# Side-chain replacements in a minibinder for a sigma-70 region 4 protein

The target is the RNA polymerase sigma factor 70 region 4 type 2 domain-containing protein of *Anaerovibrio lipolyticus*.

Target sequence: MNDYVRLTKDYIKEMDLYEVHEKIIVARKKDLEESIKDVSTKIVKYEQNPGGSSELTTVEAETAKRLEWEKKLKQCDNELKTLRQHINRMKKCMEGLTQEEQEMLRLHYCVGATYDEMSDLMGWSSRTCKRRIHDIRDKVSLMLFGDKMKASYRFIEVDS

Starting binder sequence: MITAAELLEKRIEKHIQKVGELSALISIIEEIIASGGDSDDDDNDEAGEALEMLMEALERAMIKVLMLKELLEEHKEEEKEE

All structures here are computed, and every statement about binding is a prediction drawn from a modeled interface, not a measurement.

## Step 1: Ala4→Arg/Arg60→His/Leu71→Phe

Together, these replacements are predicted to stabilize the complex. In the binder's first helix, Ala4 only grazes target Leu121, whereas arginine reaches a salt bridge with target Glu103. In the second helix, His60 exchanges a salt bridge to target Glu14 for a hydrogen bond and also rests against Leu17. Phe71 keeps leucine's contact with target Arg106, and its broad ring extends to Asp16 and Val111. The benefit cannot be assigned to any one change. This variant becomes the parent, the design on which further replacements are made.

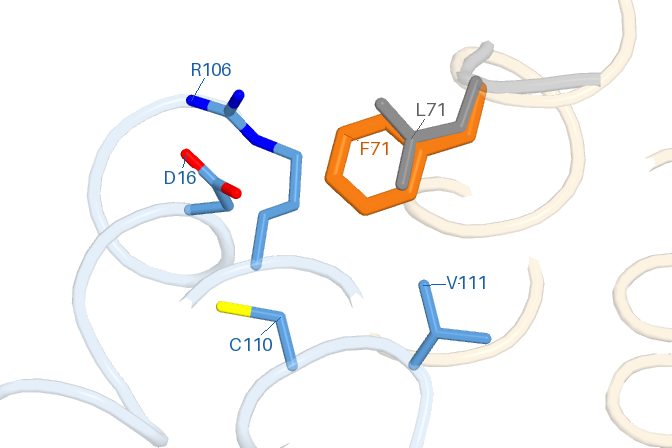
Leu71→Phe beside target Asp16, Arg106, Cys110 and Val111, with the old side chain gray, the new one orange and target residues blue. Here and below, any dashes link polar atoms that lie close in one sampled model; a bond that most other predictions lack is treated as absent in the text.

## Step 2: Ile2→Lys/His60→Asp/Lys64→Trp

This set is predicted to destabilize the complex severely, and no reliable binding arrangement emerges. In the parent, loop residue Ile2 lies against target Glu117 and Asp120 and hydrogen-bonds to the latter through its backbone. Lys64 touches target Leu17 and bonds to the backbone of Cys110. Tryptophan may be too bulky there, and Asp60 could repel target Glu14, but neither explanation is tested separately. The parent is kept.

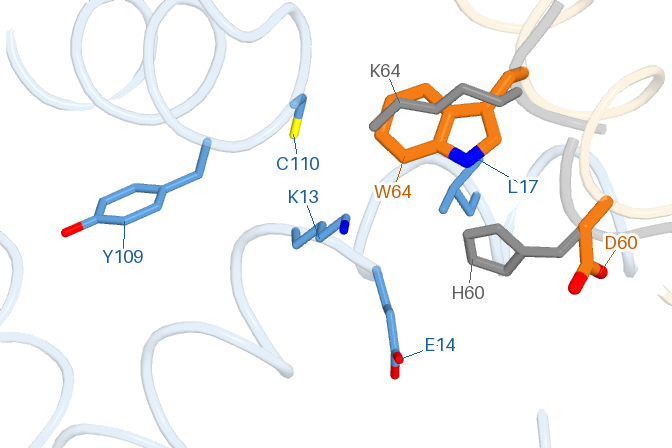
Lys64→Trp and His60→Asp near target Glu14, Leu17, Tyr109 and Cys110.

## Step 3: Leu68→Asp

A large destabilization is predicted for this single replacement, which leaves the binder's placement uncertain. Leu68, in the second helix, normally rests on target Val111. A carboxylate against that hydrocarbon side chain would lose water without gaining a polar partner, a likely reason for the penalty. Leucine stays.

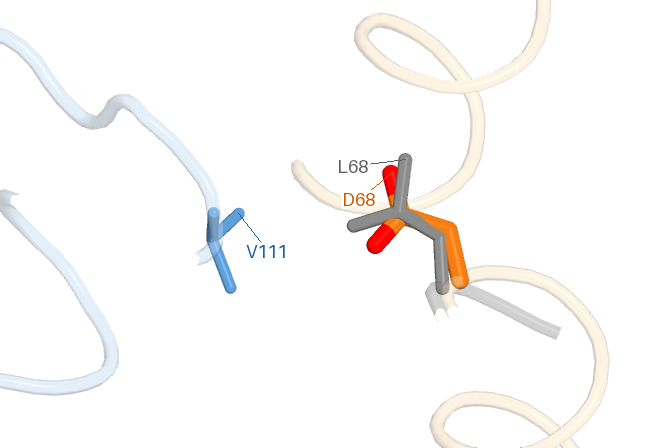
Leu68→Asp beside target Val111, with the variant overlaid on the parent's pose.

## Step 4: Arg11→Tyr/Met67→Arg/Glu70→Ile

The combination is predicted to destabilize the complex greatly, with no dependable structure to inspect. In the parent, Arg11 touches target Val111, bonds to the Gly112 backbone and pairs with Glu117. Met67 lies among target Asp16, Leu17, Val20 and Cys110, and Glu70 pairs with target Lys23. The replacements remove the charges behind those salt bridges and put a new charge in a mostly nonpolar site. Any of these could contribute, and none is retained.

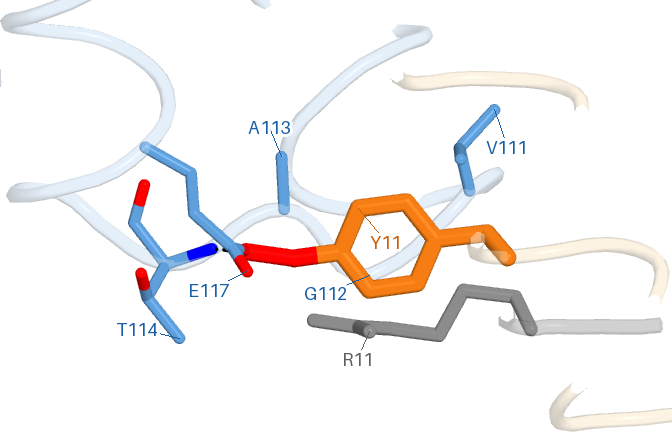
Arg11→Tyr beside target Val111, Gly112, Ala113 and Glu117.

## Step 5: Arg4→Lys/Leu66→Ile

These conservative replacements are predicted to stabilize the complex. Lys4 preserves the salt bridge to target Glu103, and Ile66 touches target Val20 as leucine does. Since the partners are unchanged, the contacts do not explain the gain. Both replacements pass into the new parent.

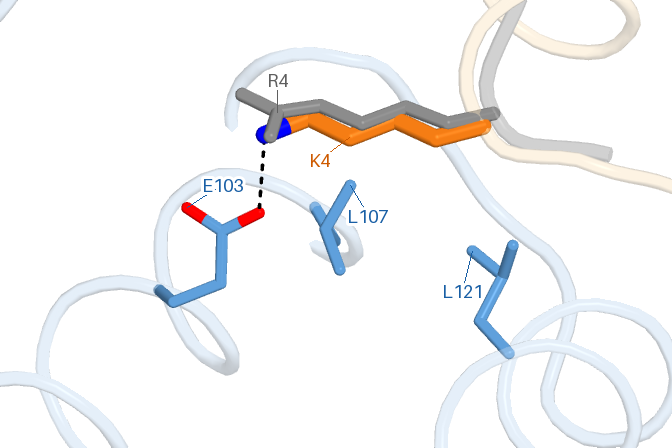
Arg4→Lys near target Glu103, Leu107 and Leu121.

## Step 6: Leu8→Phe

Predicted stability is essentially unchanged by this replacement. The ring keeps the first helix in contact with target Val111 and also reaches Leu107. The site appears to have room for a larger hydrophobic group without rewarding it, and the parent keeps Leu8.

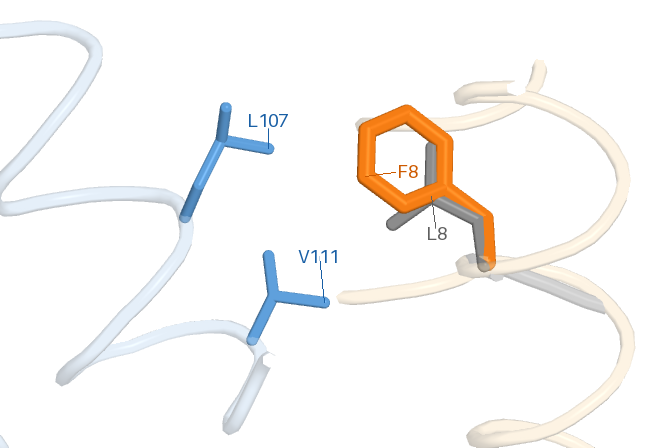
Leu8→Phe beside target Leu107 and Val111.

## Step 7: Ile63→Met

Methionine is predicted to leave the complex about as stable as before. Ile63, in the second helix, covers target Leu17, Val20, His21 and Ile24. Met63 retains all but Leu17, while binder Met67 loses touch with Val20. This largely nonpolar patch seems to tolerate some rearrangement. Ile63 remains.

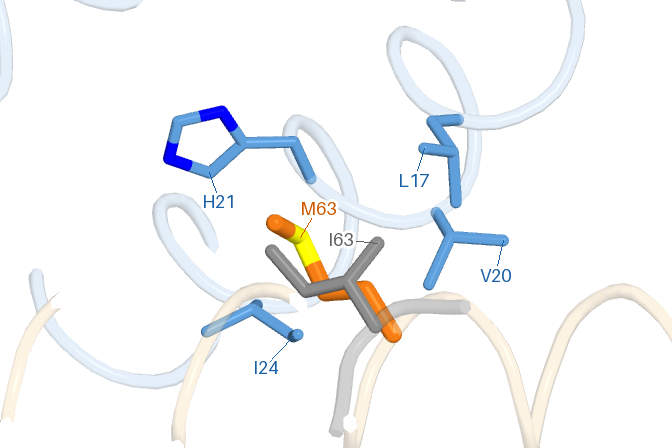
Ile63→Met against target Leu17, Val20, His21 and Ile24.

## Step 8: Leu68→Lys

The prediction for lysine is a strongly destabilized complex. Lys68 still touches target Val111 and adds a hydrogen bond to the Cys110 backbone. However, binder Lys64 loses its own bond to that backbone, and the Ile2 backbone bond to target Asp120 disappears. The new bond thus comes at the expense of existing ones. Taken with Asp68, the result suggests that this site suits neither sign of charge, and the parent stands.

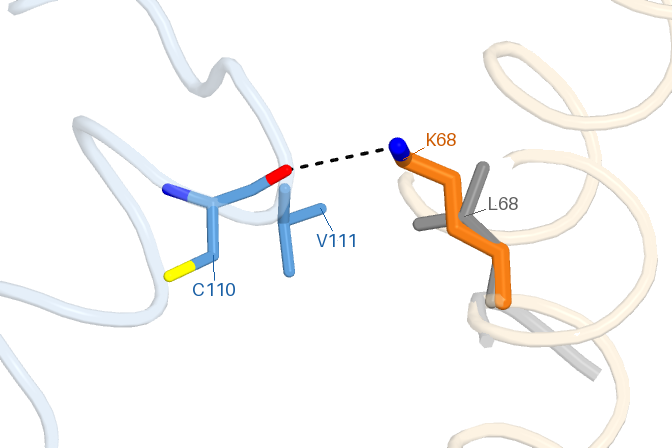
Leu68→Lys beside target Cys110 and Val111.

## Step 9: Leu7→Phe/Ile66→Lys

This pair is predicted to destabilize the complex substantially. Phe7, in the first helix, keeps leucine's contacts with target Val111 and Ala113 and spreads to Glu117 and Leu121. Binder Arg11 gains a bond to the Val111 backbone, and Phe71 reaches target Leu107. Against these gains, Lys66 hardly meets target Val20, and Ile2 loses its hold on Glu117 and Asp120. The ring may displace the binder's N-terminal loop, although the weaker nonpolar contact at position 66 could matter too. Both replacements are discarded.

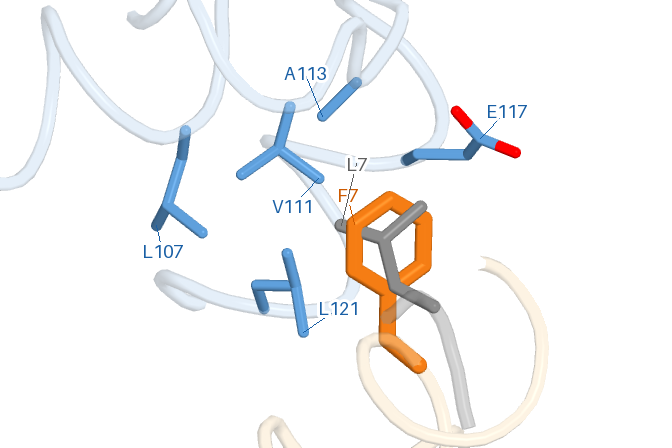
Leu7→Phe among target Val111, Ala113, Glu117 and Leu121.

## Step 10: Lys4→Ile/Leu7→Ile/Glu59→Asp

Destabilization is predicted when these replacements are combined. Ile4 trades the salt bridge with target Glu103 for nonpolar contact with Leu107 and Leu121. Ile7 leaves target Val111, keeps Ala113 and picks up Glu117 and Leu121. Asp59, shorter than glutamate, no longer pairs with target Arg28. The binder also loses the Ile2 backbone bond and the contact of Phe71 with target Asp16. The added packing apparently fails to repay these losses, so the parent is unchanged.

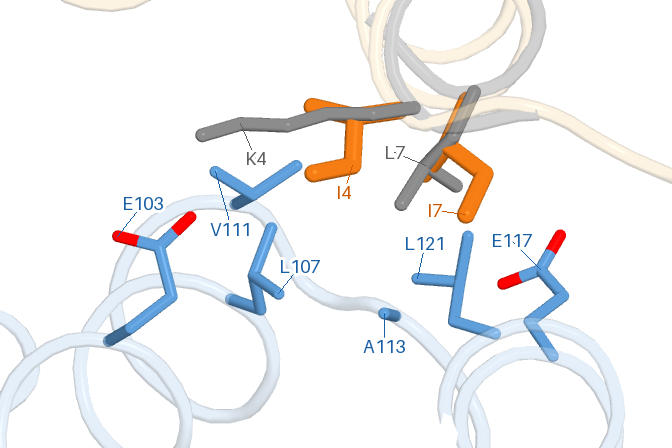
Leu7→Ile and Lys4→Ile near target Glu103, Leu107, Val111, Ala113 and Leu121.

## Step 11: Ile63→Tyr

Tyrosine is predicted neither to stabilize nor to destabilize the complex appreciably. Like methionine, it contacts target Val20, His21 and Ile24 but not Leu17. The salt bridge from binder Glu59 to target Arg28 also lapses, suggesting that this pair contributes little. Position 63 appears to accommodate quite different shapes, and isoleucine is kept.

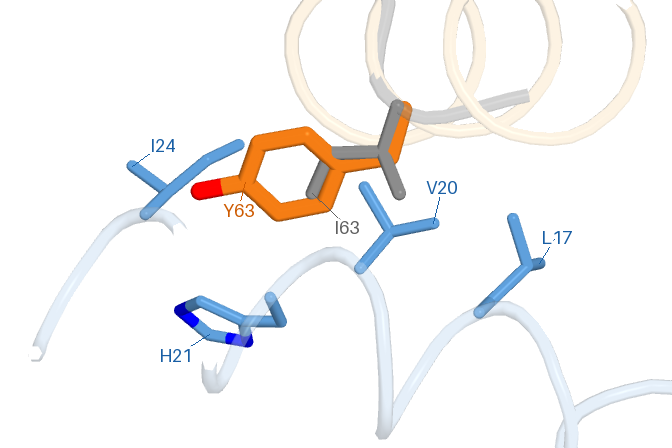
Ile63→Tyr against target Leu17, Val20, His21 and Ile24.

## Step 12: Leu7→Val/Arg11→Tyr

The two replacements are predicted to destabilize the complex. Tyr11 lies along target Val111, Gly112, Ala113 and Glu117 and keeps the bond to the Gly112 backbone, but a hydrogen bond replaces the salt bridge to Glu117. The smaller Val7 gives up Val111 and Ala113 and touches only Leu121. Although binder Phe71 gains target Cys110, Met1 loses contact with Asp120, and the Ile2 backbone bond and Glu59 salt bridge are absent. The extensive contacts of the tyrosine evidently do not offset the combined cost. Leu7 and Arg11 stay.

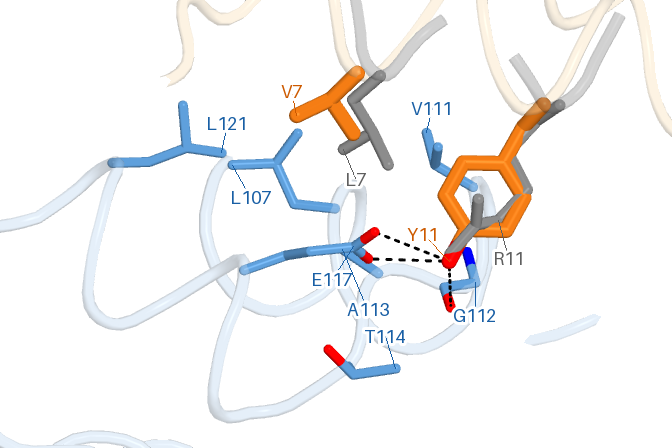
Arg11→Tyr and Leu7→Val near target Val111, Gly112, Ala113, Glu117 and Leu121.

## Step 13: Lys4→Gln/Leu68→Phe

A much less stable complex is predicted for this pair. Neutral Gln4 touches target Leu107 but forfeits the salt bridge with Glu103. Phe68 reaches target Cys110 as well as Val111, while binder Lys64 and Met67 both lose their interactions with Cys110. Binder Glu70 also parts from target Lys23, though Arg11 gains a bond to the Val111 backbone. The ring may crowd its neighbors, but its effect cannot be separated from the lost charge at position 4. The parent is retained.

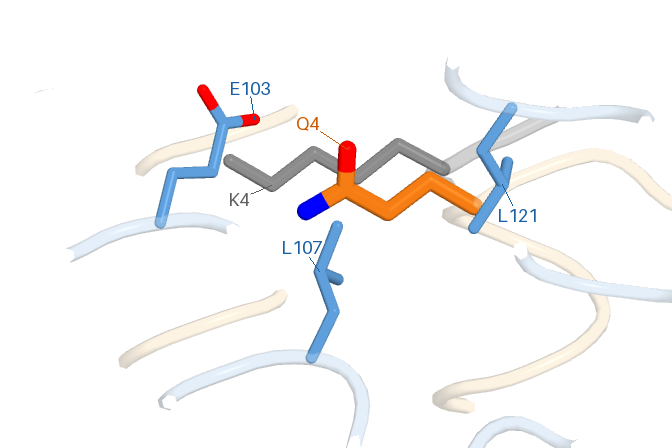
Lys4→Gln near target Glu103, Leu107 and Leu121.

## Step 14: Phe71→Lys

Lysine at this position is predicted to stabilize the complex. Phe71 touches target Asp16, Arg106 and Val111. Lys71 keeps the contacts with Asp16 and Val111 and adds a salt bridge to Asp16, which plausibly outweighs having the like charge of Arg106 nearby. Elsewhere, binder Lys4 settles against target Leu107 and His60 against Glu14, while the Glu59–Arg28 pair and the contact of Ile63 with target Ile24 are lost. Unlike Lys68, which also touches Val111, this lysine finds an acidic partner. The variant becomes the parent.

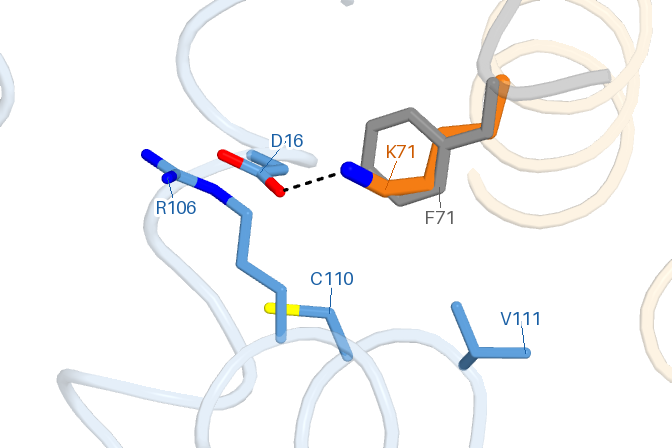
Phe71→Lys among target Asp16, Arg106, Cys110 and Val111.

## Step 15: Glu21→Ala/Met62→Val

No meaningful change in stability is predicted for these replacements. Neither binder position, one in each helix, makes lasting contact with the target before or after. His60 loses its packing against target Glu14, with little apparent consequence. The replacements are not carried forward.

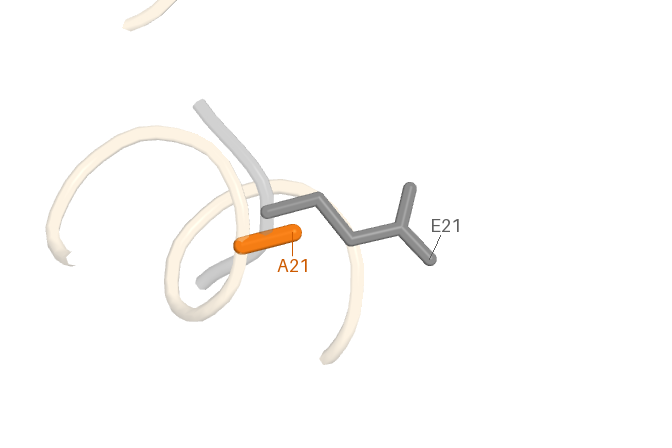
Glu21→Ala, with no target residue close enough to be drawn.

## Step 16: Met1→His/Ile2→Leu/Ile26→Val

This set is predicted to destabilize the complex heavily, and the binder takes no well-defined position. In the parent, Met1 and Ile2 both lie against target Asp120, and Ile2 also meets Glu117. Ile26, in the first helix, has no persistent target contact. Disturbance of the N-terminal loop is a plausible cause, though an effect on the binder's own fold is not excluded. The parent stays.

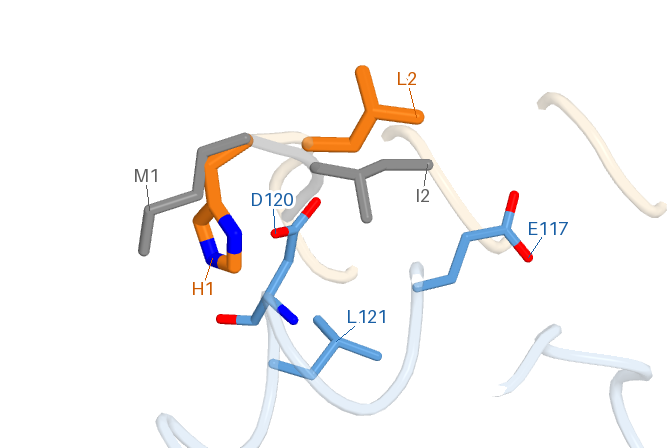
Ile2→Leu and Met1→His near target Glu117, Asp120 and Leu121, with the variant overlaid on the parent's pose.

## Step 17: Ile2→Leu/His15→Gln/Ile63→Val

The predicted destabilization is large for this combination, which yields no trustworthy model of the complex. Binder His15 has no regular target partner, while valine would offer less surface than Ile63 to target Leu17, Val20 and His21. The replacement shared with step 16 is Ile2→Leu, hinting that isoleucine's branching near the backbone matters beside target Glu117 and Asp120. It is never tested alone, so this remains an inference. The parent is kept.

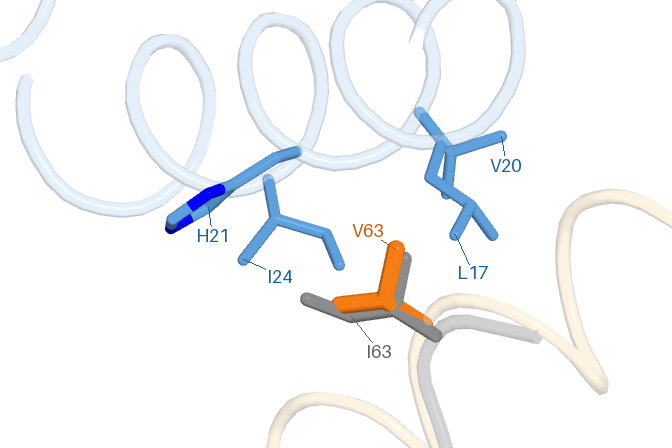
Ile63→Val near target Leu17, Val20, His21 and Ile24, with the variant overlaid on the parent's pose.

## The resulting design

The best design is that of step 14, which differs from the start by Ala4→Lys/Arg60→His/Leu66→Ile/Leu71→Lys. Its interface is modeled with confidence, and its complex is predicted to be far more stable than the starting one.

Final binder sequence: MITKAELLEKRIEKHIQKVGELSALISIIEEIIASGGDSDDDDNDEAGEALEMLMEALEHAMIKVIMLKEKLEEHKEEEKEE

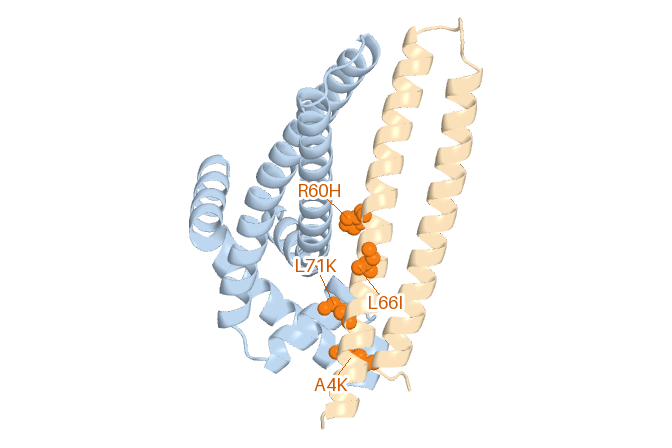
The whole final complex, with the target pale blue, the binder pale orange and side chains that differ from the start as orange spheres.

## What the target asks of a binder

The predictions favor nonpolar side chains around target Val111, supplied by binder Leu7, Leu8 and Leu68, and over target Leu17 and Val20, supplied by Ile63, Ile66 and Met67. Position 8 tolerates phenylalanine, and position 63 methionine or tyrosine, without predicted gain. Positions 7 and 68 appear best left as leucine.

Around these patches, the models favor charges with a partner: binder Lys4 with target Glu103, Arg11 with Glu117, Lys71 with Asp16, and Glu70 with Lys23. His60 provides a hydrogen bond to target Glu14, whereas the pairing of Glu59 with target Arg28 seems dispensable.

The clearest thing to avoid is a charge at position 68. The predictions also favor keeping Ile2 with its backbone bond to target Asp120, and the bond from Lys64 to the target's Cys110 backbone. Every variant that replaces these residues or loses these bonds is predicted to destabilize the complex, even when it gains contacts elsewhere, although each carries other changes in sequence or contacts as well.